User: The target is putative ribosomal protein YlxQ: MNQNKYLNLIGLAFRAGKCSIGEDSILKHIRSNRAKLVLIANDVGPQTKKKLTDKCKSYNVPFAIVDDRDTLSNAIGKTHRVAIAILDAGFADKIRSLLG

The starting nanobody, numbered sequentially, is: QVQLVESGGGLVQPGGSLRLSCVASGFTFSPVIIQYMGWFRQAPGKEREGLSRITIDGDSYTSYSDSVKGRFTISRDNAKNTVYLQMNSLKPEDTAVYYCARADYIPRLSKDYDYWGQGTQVTVSS

Structure prediction before any mutation:
Amino acid sequence: MNQNKYLNLIGLAFRAGKCSIGEDSILKHIRSNRAKLVLIANDVGPQTKKKLTDKCKSYNVPFAIVDDRDTLSNAIGKTHRVAIAILDAGFADKIRSLLG
Amino acid sequence: QVQLVESGGGLVQPGGSLRLSCVASGFTFSPVIIQYMGWFRQAPGKEREGLSRITIDGDSYTSYSDSVKGRFTISRDNAKNTVYLQMNSLKPEDTAVYYCARADYIPRLSKDYDYWGQGTQVTVSS
């Protein structure tokens, strides 16, 4: 199974300006229904994990626990990022299909 | 606690079909939490082989190994907390113990699956 393609598509979404990468910004986009998919690193801290996943559940926003933070951060050319929100439905749908 | 129970194995002739079921307990399928269930098999003396994977959120996304693509179909029934493997055009090479498994994170390898069933024997023999 080719699991690295979803990381390439995250990178493309980021270059297109269709991502949010700060915790407060991600939470705002979840509450406003602008976040279409939230990707969370598998080594996220438990407090941040609970905050993000509780908010996603409350606002019916799909989320996935994915690769570690280094892998996720490298997809967008950053470091130390534990979550990325995808703000475009088209990118979100394609990324979900590649997570399958 | 999460438990997985496979059923539907047995003896079948080459070219035949079987449908395996995996009933899950200890969690329910969710429309927002993207999690995974998959089917594996292990023949004596061989490594466990991943066959198929399905996401168990509101939308179902599936993938298959080359060895079973076109012959096996994974599906799910959220109301019954059940994942299925429809196995068609069975060959003697498909003889193995078949396992279902669940992962909370995107799995790369079999070791990344957190919960496993007990397995069900499938024997394809003339």

Expert: Every verdict on binding, like every structure described here, is computed rather than measured.

User: What does V32->Y do in the binder's CDR1?

Expert: V32 rests against target K57, N60 and V61, and its backbone hydrogen-bonds to that of F63. The mutation is predicted to diminish binding. Tyrosine yields no reliable pose, perhaps because its ring is too bulky where the two backbones meet. The starting nanobody remains the working design.

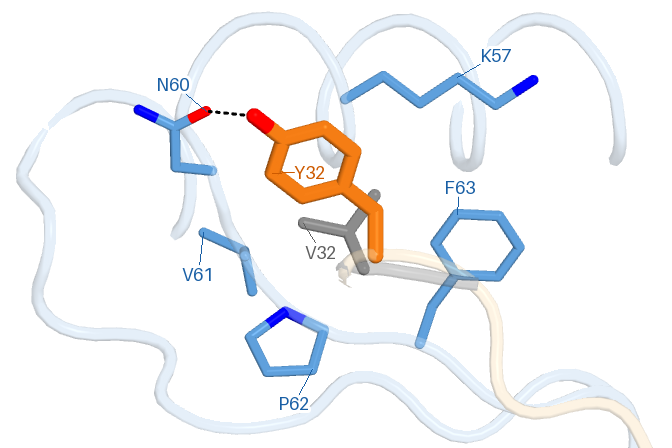
V32->Y is shown with the old side chain gray, the new one orange, and target K57, N60, V61, P62 and F63 blue. Dashes in these pictures mark polar contacts in a single prediction; the description keeps to bonds found in a majority of the models.

User: What about Y105->L in CDR3?

Expert: Y105 lies against target N42 and I65. Leucine here is expected to diminish binding, so it is not kept. The binder's placement becomes uncertain, and leucine may be the wrong shape to replace the ring's packing.

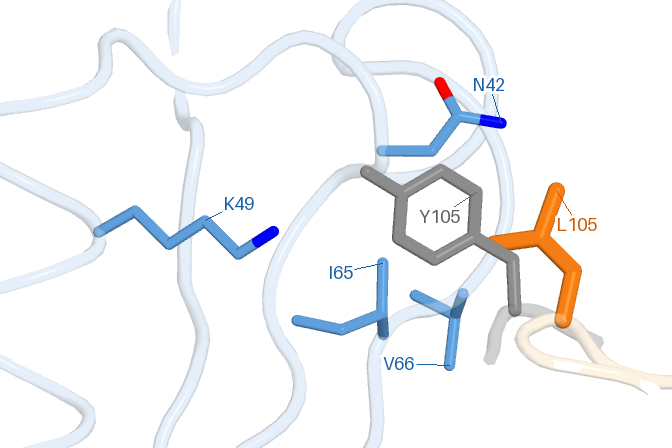
Y105->L is shown near target N42, K49, I65 and V66.

User: And R108->G in the same loop?

Expert: R108 hydrogen-bonds to target Q3 and N4 and forms a salt bridge with D67. Predicted binding diminishes, and arginine stays. No dependable pose emerges, plausibly because glycine has no side chain to span those polar partners.

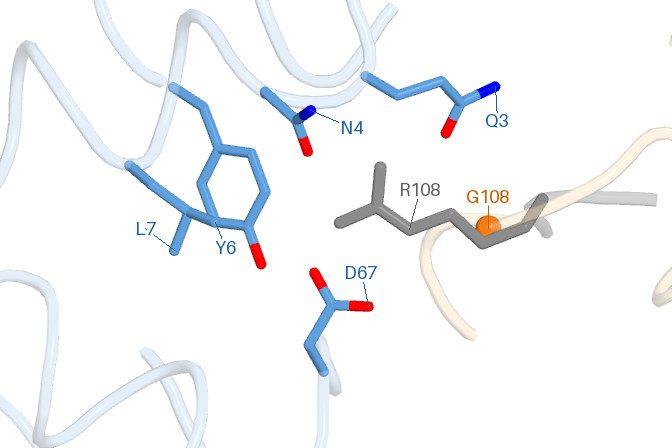
R108->G appears beside target Q3, N4 and D67.

User: How does D59->E in CDR2 fare?

Expert: D59 forms a salt bridge with target R96. The mutation is predicted to boost binding and enters the working design. Glutamate carries the same charge on a longer side chain, yet only grazes R96, so the contacts do not explain the gain.

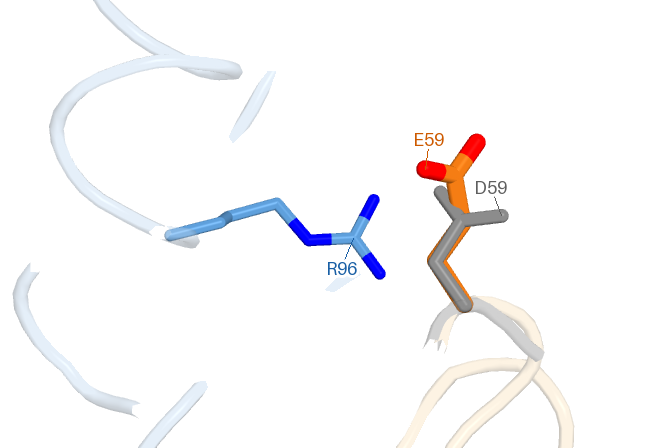
D59->E is drawn with target R96.

User: What if I106->L, R108->A and Y113->A come together in CDR3?

Expert: I106 touches target Y6 and V66 and pairs backbones with I65. Binder R108 engages target Q3, N4 and D67, while binder Y113 has no lasting contact. The combination is predicted to diminish binding sharply and is dropped. It has no trustworthy pose. Losing arginine's polar bonds probably contributes, though the other mutations may too.

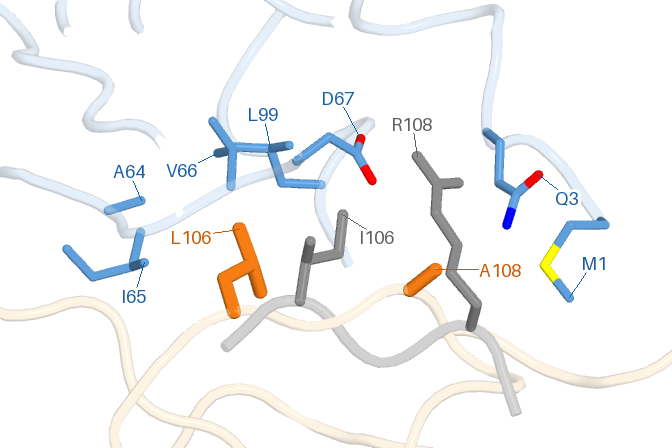
I106->L and R108->A are shown near target Q3, I65, V66 and D67.

User: What happens with Y61->D in CDR2?

Expert: Y61 leans on R96 and S97 in a target helix. Aspartate greatly diminishes predicted binding, so tyrosine is retained. The binder cannot be placed reliably. An acid might seem suited to the target's arginine, but the ring's broad packing surface probably matters more.

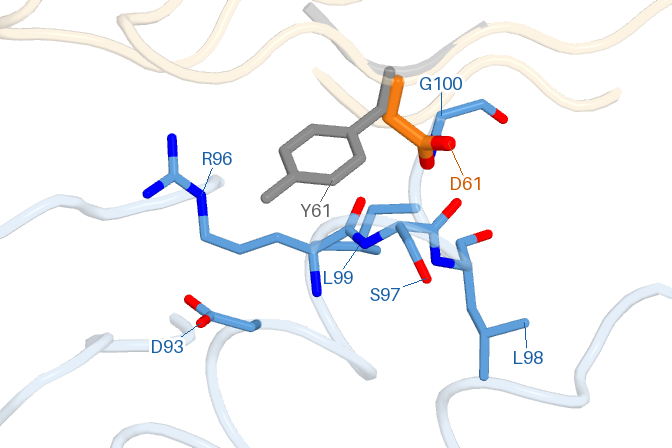
Y61->D is overlaid on the earlier design's pose, near target D93, R96 and S97.

User: Suppose Y61->D is combined with E59->Y and Y105->D?

Expert: Binder E59 skims target R96, binder Y61 covers target R96 and S97, and binder Y105 meets target N42 and I65. This variant is expected to diminish binding severely and is discarded. Its pose is unresolved. Swapping two packing rings for short acids is a likely cause, and Y61->D already gives a large predicted loss alone.

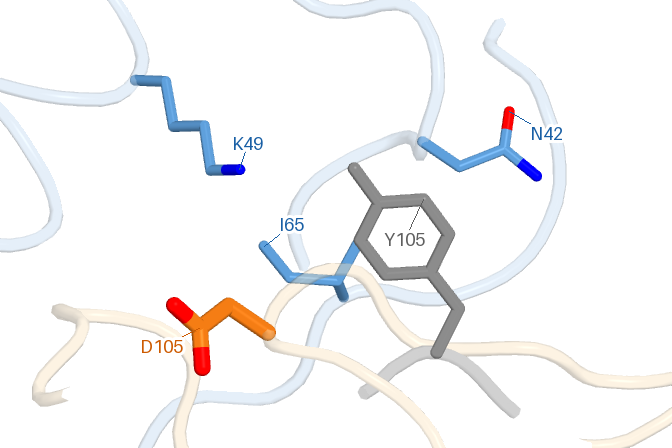
Y105->D is laid onto the earlier design's pose, beside target N42, K49 and I65.

User: What about I33->R and Y36->F in CDR1, together with Y105->I?

Expert: I33 touches target K57 and F63. Binder Y36 touches target L99 and hydrogen-bonds to its backbone, and binder Y105 sits on target N42 and I65. Together the mutations are predicted to boost binding greatly, and all three join the working design.

R33 keeps the contact with target F63 but lies near the like-charged K49. F36 gives up the hydrogen bond while staying against target L99, which binder I34 now touches too. I105 keeps both of tyrosine's partners. Better hydrophobic fit may be responsible, but no single mutation can take the credit.

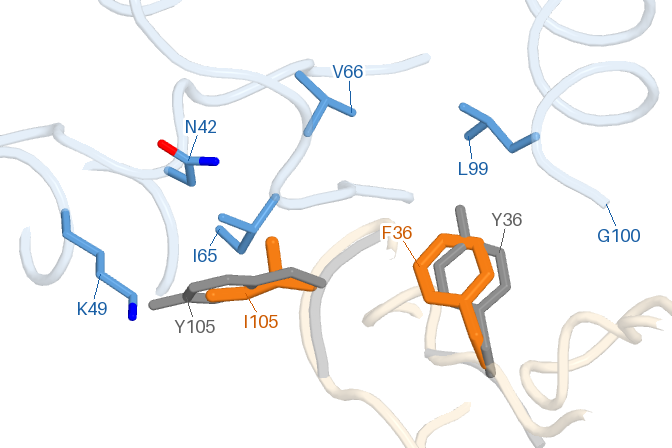
Y105->I and Y36->F are shown with target N42, I65, L99 and G100.

User: What does P107->S do in CDR3?

Expert: The backbone of P107 hydrogen-bonds to target Q3. Serine is predicted to diminish binding substantially, so proline stays. S107 only brushes target Q3, N42, V66 and D67. Binder I106 loses its packing against target Y6 and V66, and binder S63 its bond to target G100, although binder F36 and R108 gain contacts. Proline's rigidity probably holds the loop in a shape that seats I106.

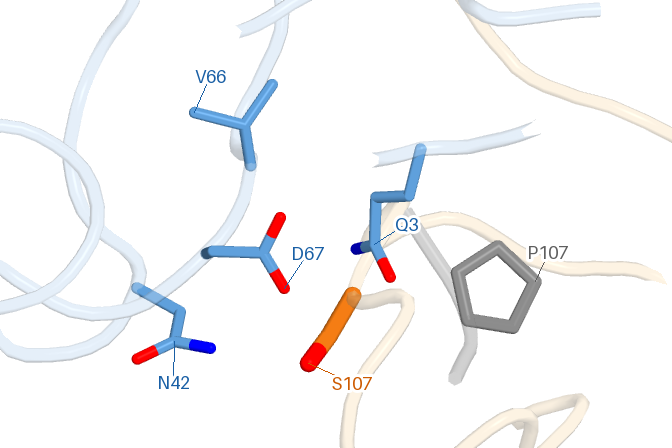
P107->S appears among target Q3, N42, V66 and D67.

User: And D57->T in CDR2?

Expert: D57 makes a salt bridge with target R96. Threonine boosts predicted binding and is carried forward. T57 hydrogen-bonds to R96 through its own backbone, while binder R53 stops packing against target G100 and binder I105 against target N42. The reason for the gain is unclear, but this salt bridge appears dispensable.

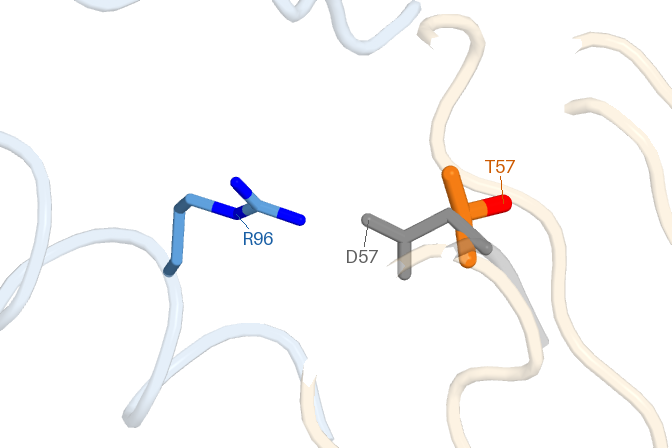
D57->T is shown next to target R96.

User: How does R33->V compare?

Expert: R33 rests on target F63, close to the positive K49. The prediction is that valine diminishes binding, so the working design keeps arginine. V33 still touches F63 and removes the like-charge pairing, which leaves the loss unexplained by the contacts.

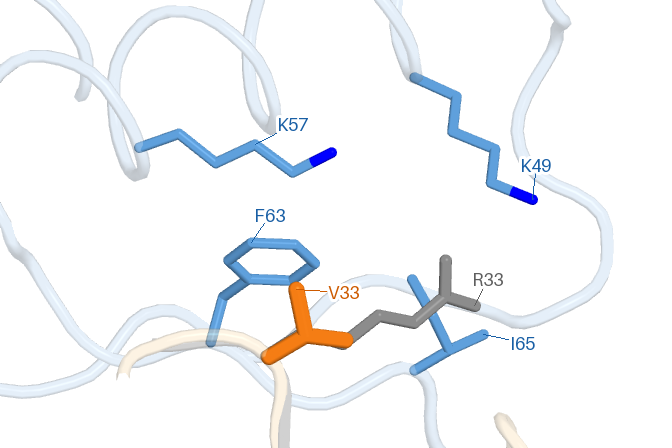
R33->V is drawn with target K49, K57, F63 and I65.

User: What about E59->V?

Expert: E59 makes only glancing contact with target R96. Predicted binding is essentially unchanged, and glutamate stays. Valine's contact with R96 is just as marginal, and binder I105 regains target N42. A negative charge seems unnecessary at this peripheral position.

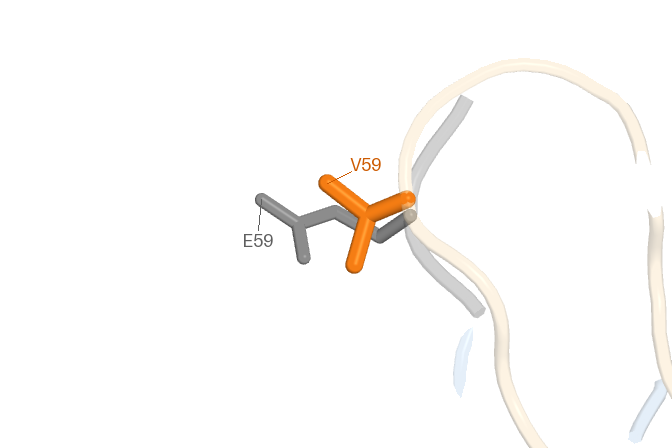
E59->V is shown with no target residue near enough to draw.

User: What comes of I56->T in CDR2?

Expert: I56 has no persistent contact with the target. The mutation is predicted to boost binding and becomes part of the working design. T56 has no steady contact either, and binder I34 loses touch with target L99. A smaller, polar residue may suit the loop itself, but the interface offers no explanation.

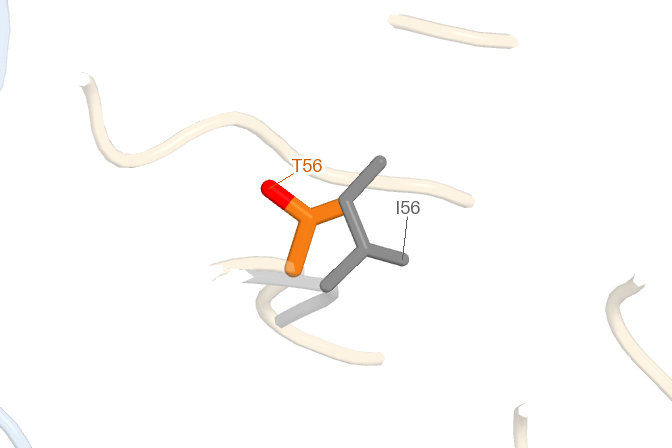
I56->T appears without any target residue in drawing range.

User: And R53->S, also in CDR2?

Expert: R53 hydrogen-bonds to the backbone of target L99 and G100. With serine, computed binding diminishes steeply, so arginine is kept. S53 scarcely reaches G100, and binder T55 loses its packing against target L99. Serine is probably too short to donate hydrogen bonds to this end of the target chain.

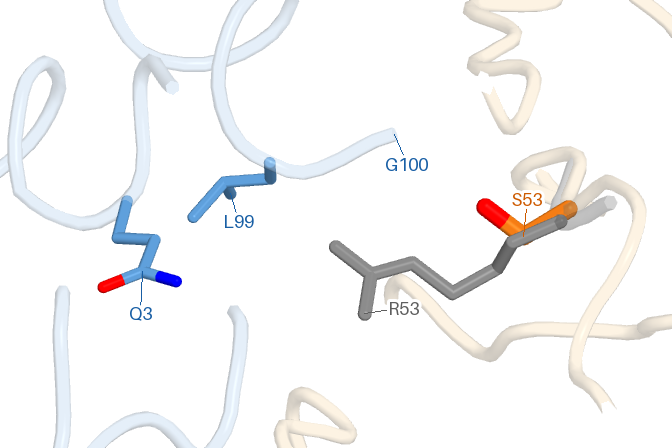
R53->S is shown near target Q3, L99 and G100.

User: What does V32->A do?

Expert: V32 now nestles among target K57, N60, V61 and F63, with a backbone bond to F63. Alanine is expected to diminish binding and is not adopted. It keeps the bond and packing with F63 but loses the other partners, although binder I34 regains target L99. Taken with the tyrosine variant, this suggests a site sized for something like valine.

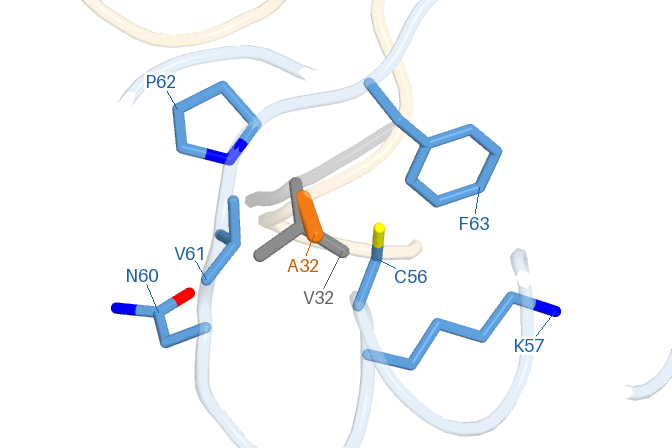
V32->A is drawn beside target K57, N60, V61 and F63.

User: How does R108->G behave in the current working design?

Expert: R108 still hydrogen-bonds to target Q3 and N4 and pairs with D67. Here glycine is predicted to diminish binding drastically, and the working design stands. Again no reliable pose results, suggesting that the mutations adopted elsewhere cannot replace this polar anchor.

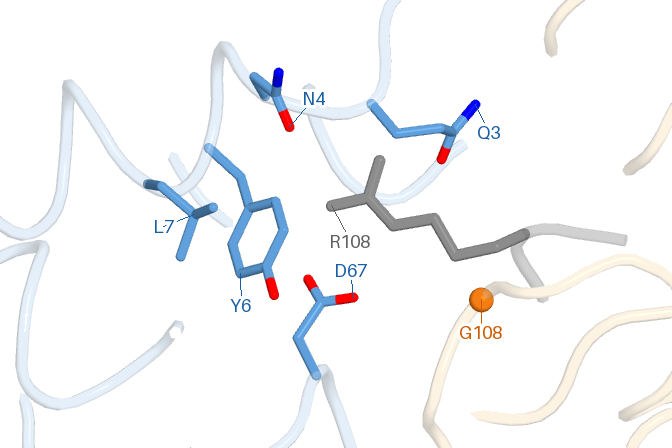
R108->G is superimposed on the earlier design's pose, near target Q3, N4 and D67.

User: What about R33->K, Y61->V and R108->S together?

Expert: Binder R33 touches target F63 near K49, binder Y61 lies on target R96 and S97, and binder R108 links target Q3, N4 and D67. The trio greatly diminishes predicted binding and is set aside. K33 keeps target F63, the new valine meets target S97 and G100 but not R96, and S108 merely rests against target Q3. Binder R53 gains target M1, while binder T55 loses target L99. The missing R108 bonds and Y61 ring are plausible causes, though their effects cannot be separated.

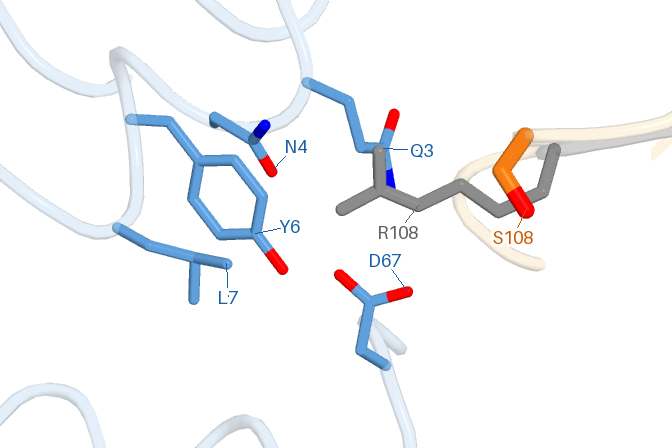
R108->S is shown with target Q3, N4 and D67.

User: Which design comes out best overall?

Expert: The working design carrying I33->R, Y36->F, I56->T, D57->T, D59->E and Y105->I does. These mutations together are predicted to boost binding greatly over the start, with a confidently modelled interface. Its sequence is: QVQLVESGGGLVQPGGSLRLSCVASGFTFSPVRIQFMGWFRQAPGKEREGLSRITTTGESYTSYSDSVKGRFTISRDNAKNTVYLQMNSLKPEDTAVYYCARADIIPRLSKDYDYWGQGTQVTVSS

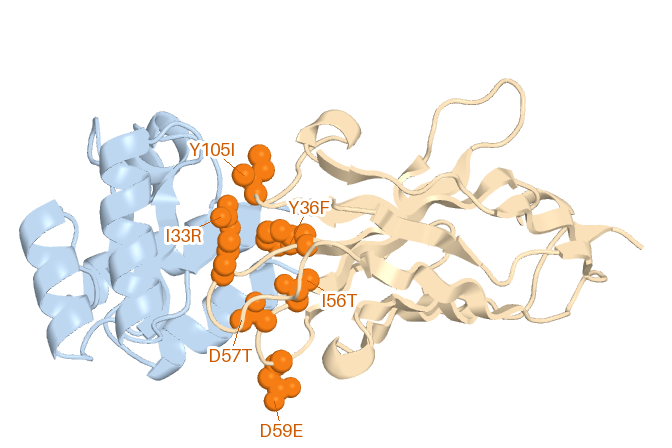
The whole final complex is shown with the target pale blue, the binder pale orange and the side chains that differ from the start as orange spheres.

User: What does this target want from a binder?

Expert: The predictions favor backbone pairing along a target strand, with binder V32 and I34 bonding to target F63 and binder I106 to target I65, surrounded by hydrophobic packing. Valine suits binder position 32 better than alanine or tyrosine, and P107 appears to keep CDR3 in shape.

They also favor long, hydrogen-bonding arginines on the binder: R53 for the backbone of target L99 and G100, and R108 for target Q3, N4 and D67. Binder Y61 supplies a broad ring against target R96 and S97. Binder R33, F36 and I105, facing target F63, L99 and I65 respectively, are favored as a set. Threonine is favored at binder positions 56 and 57, and position 59 accepts glutamate or valine, so salt bridges to target R96 seem unnecessary.

The predictions argue against shortening binder R53 or R108, putting an acid at 61, or placing valine at 33, leucine at 105 or serine at 107.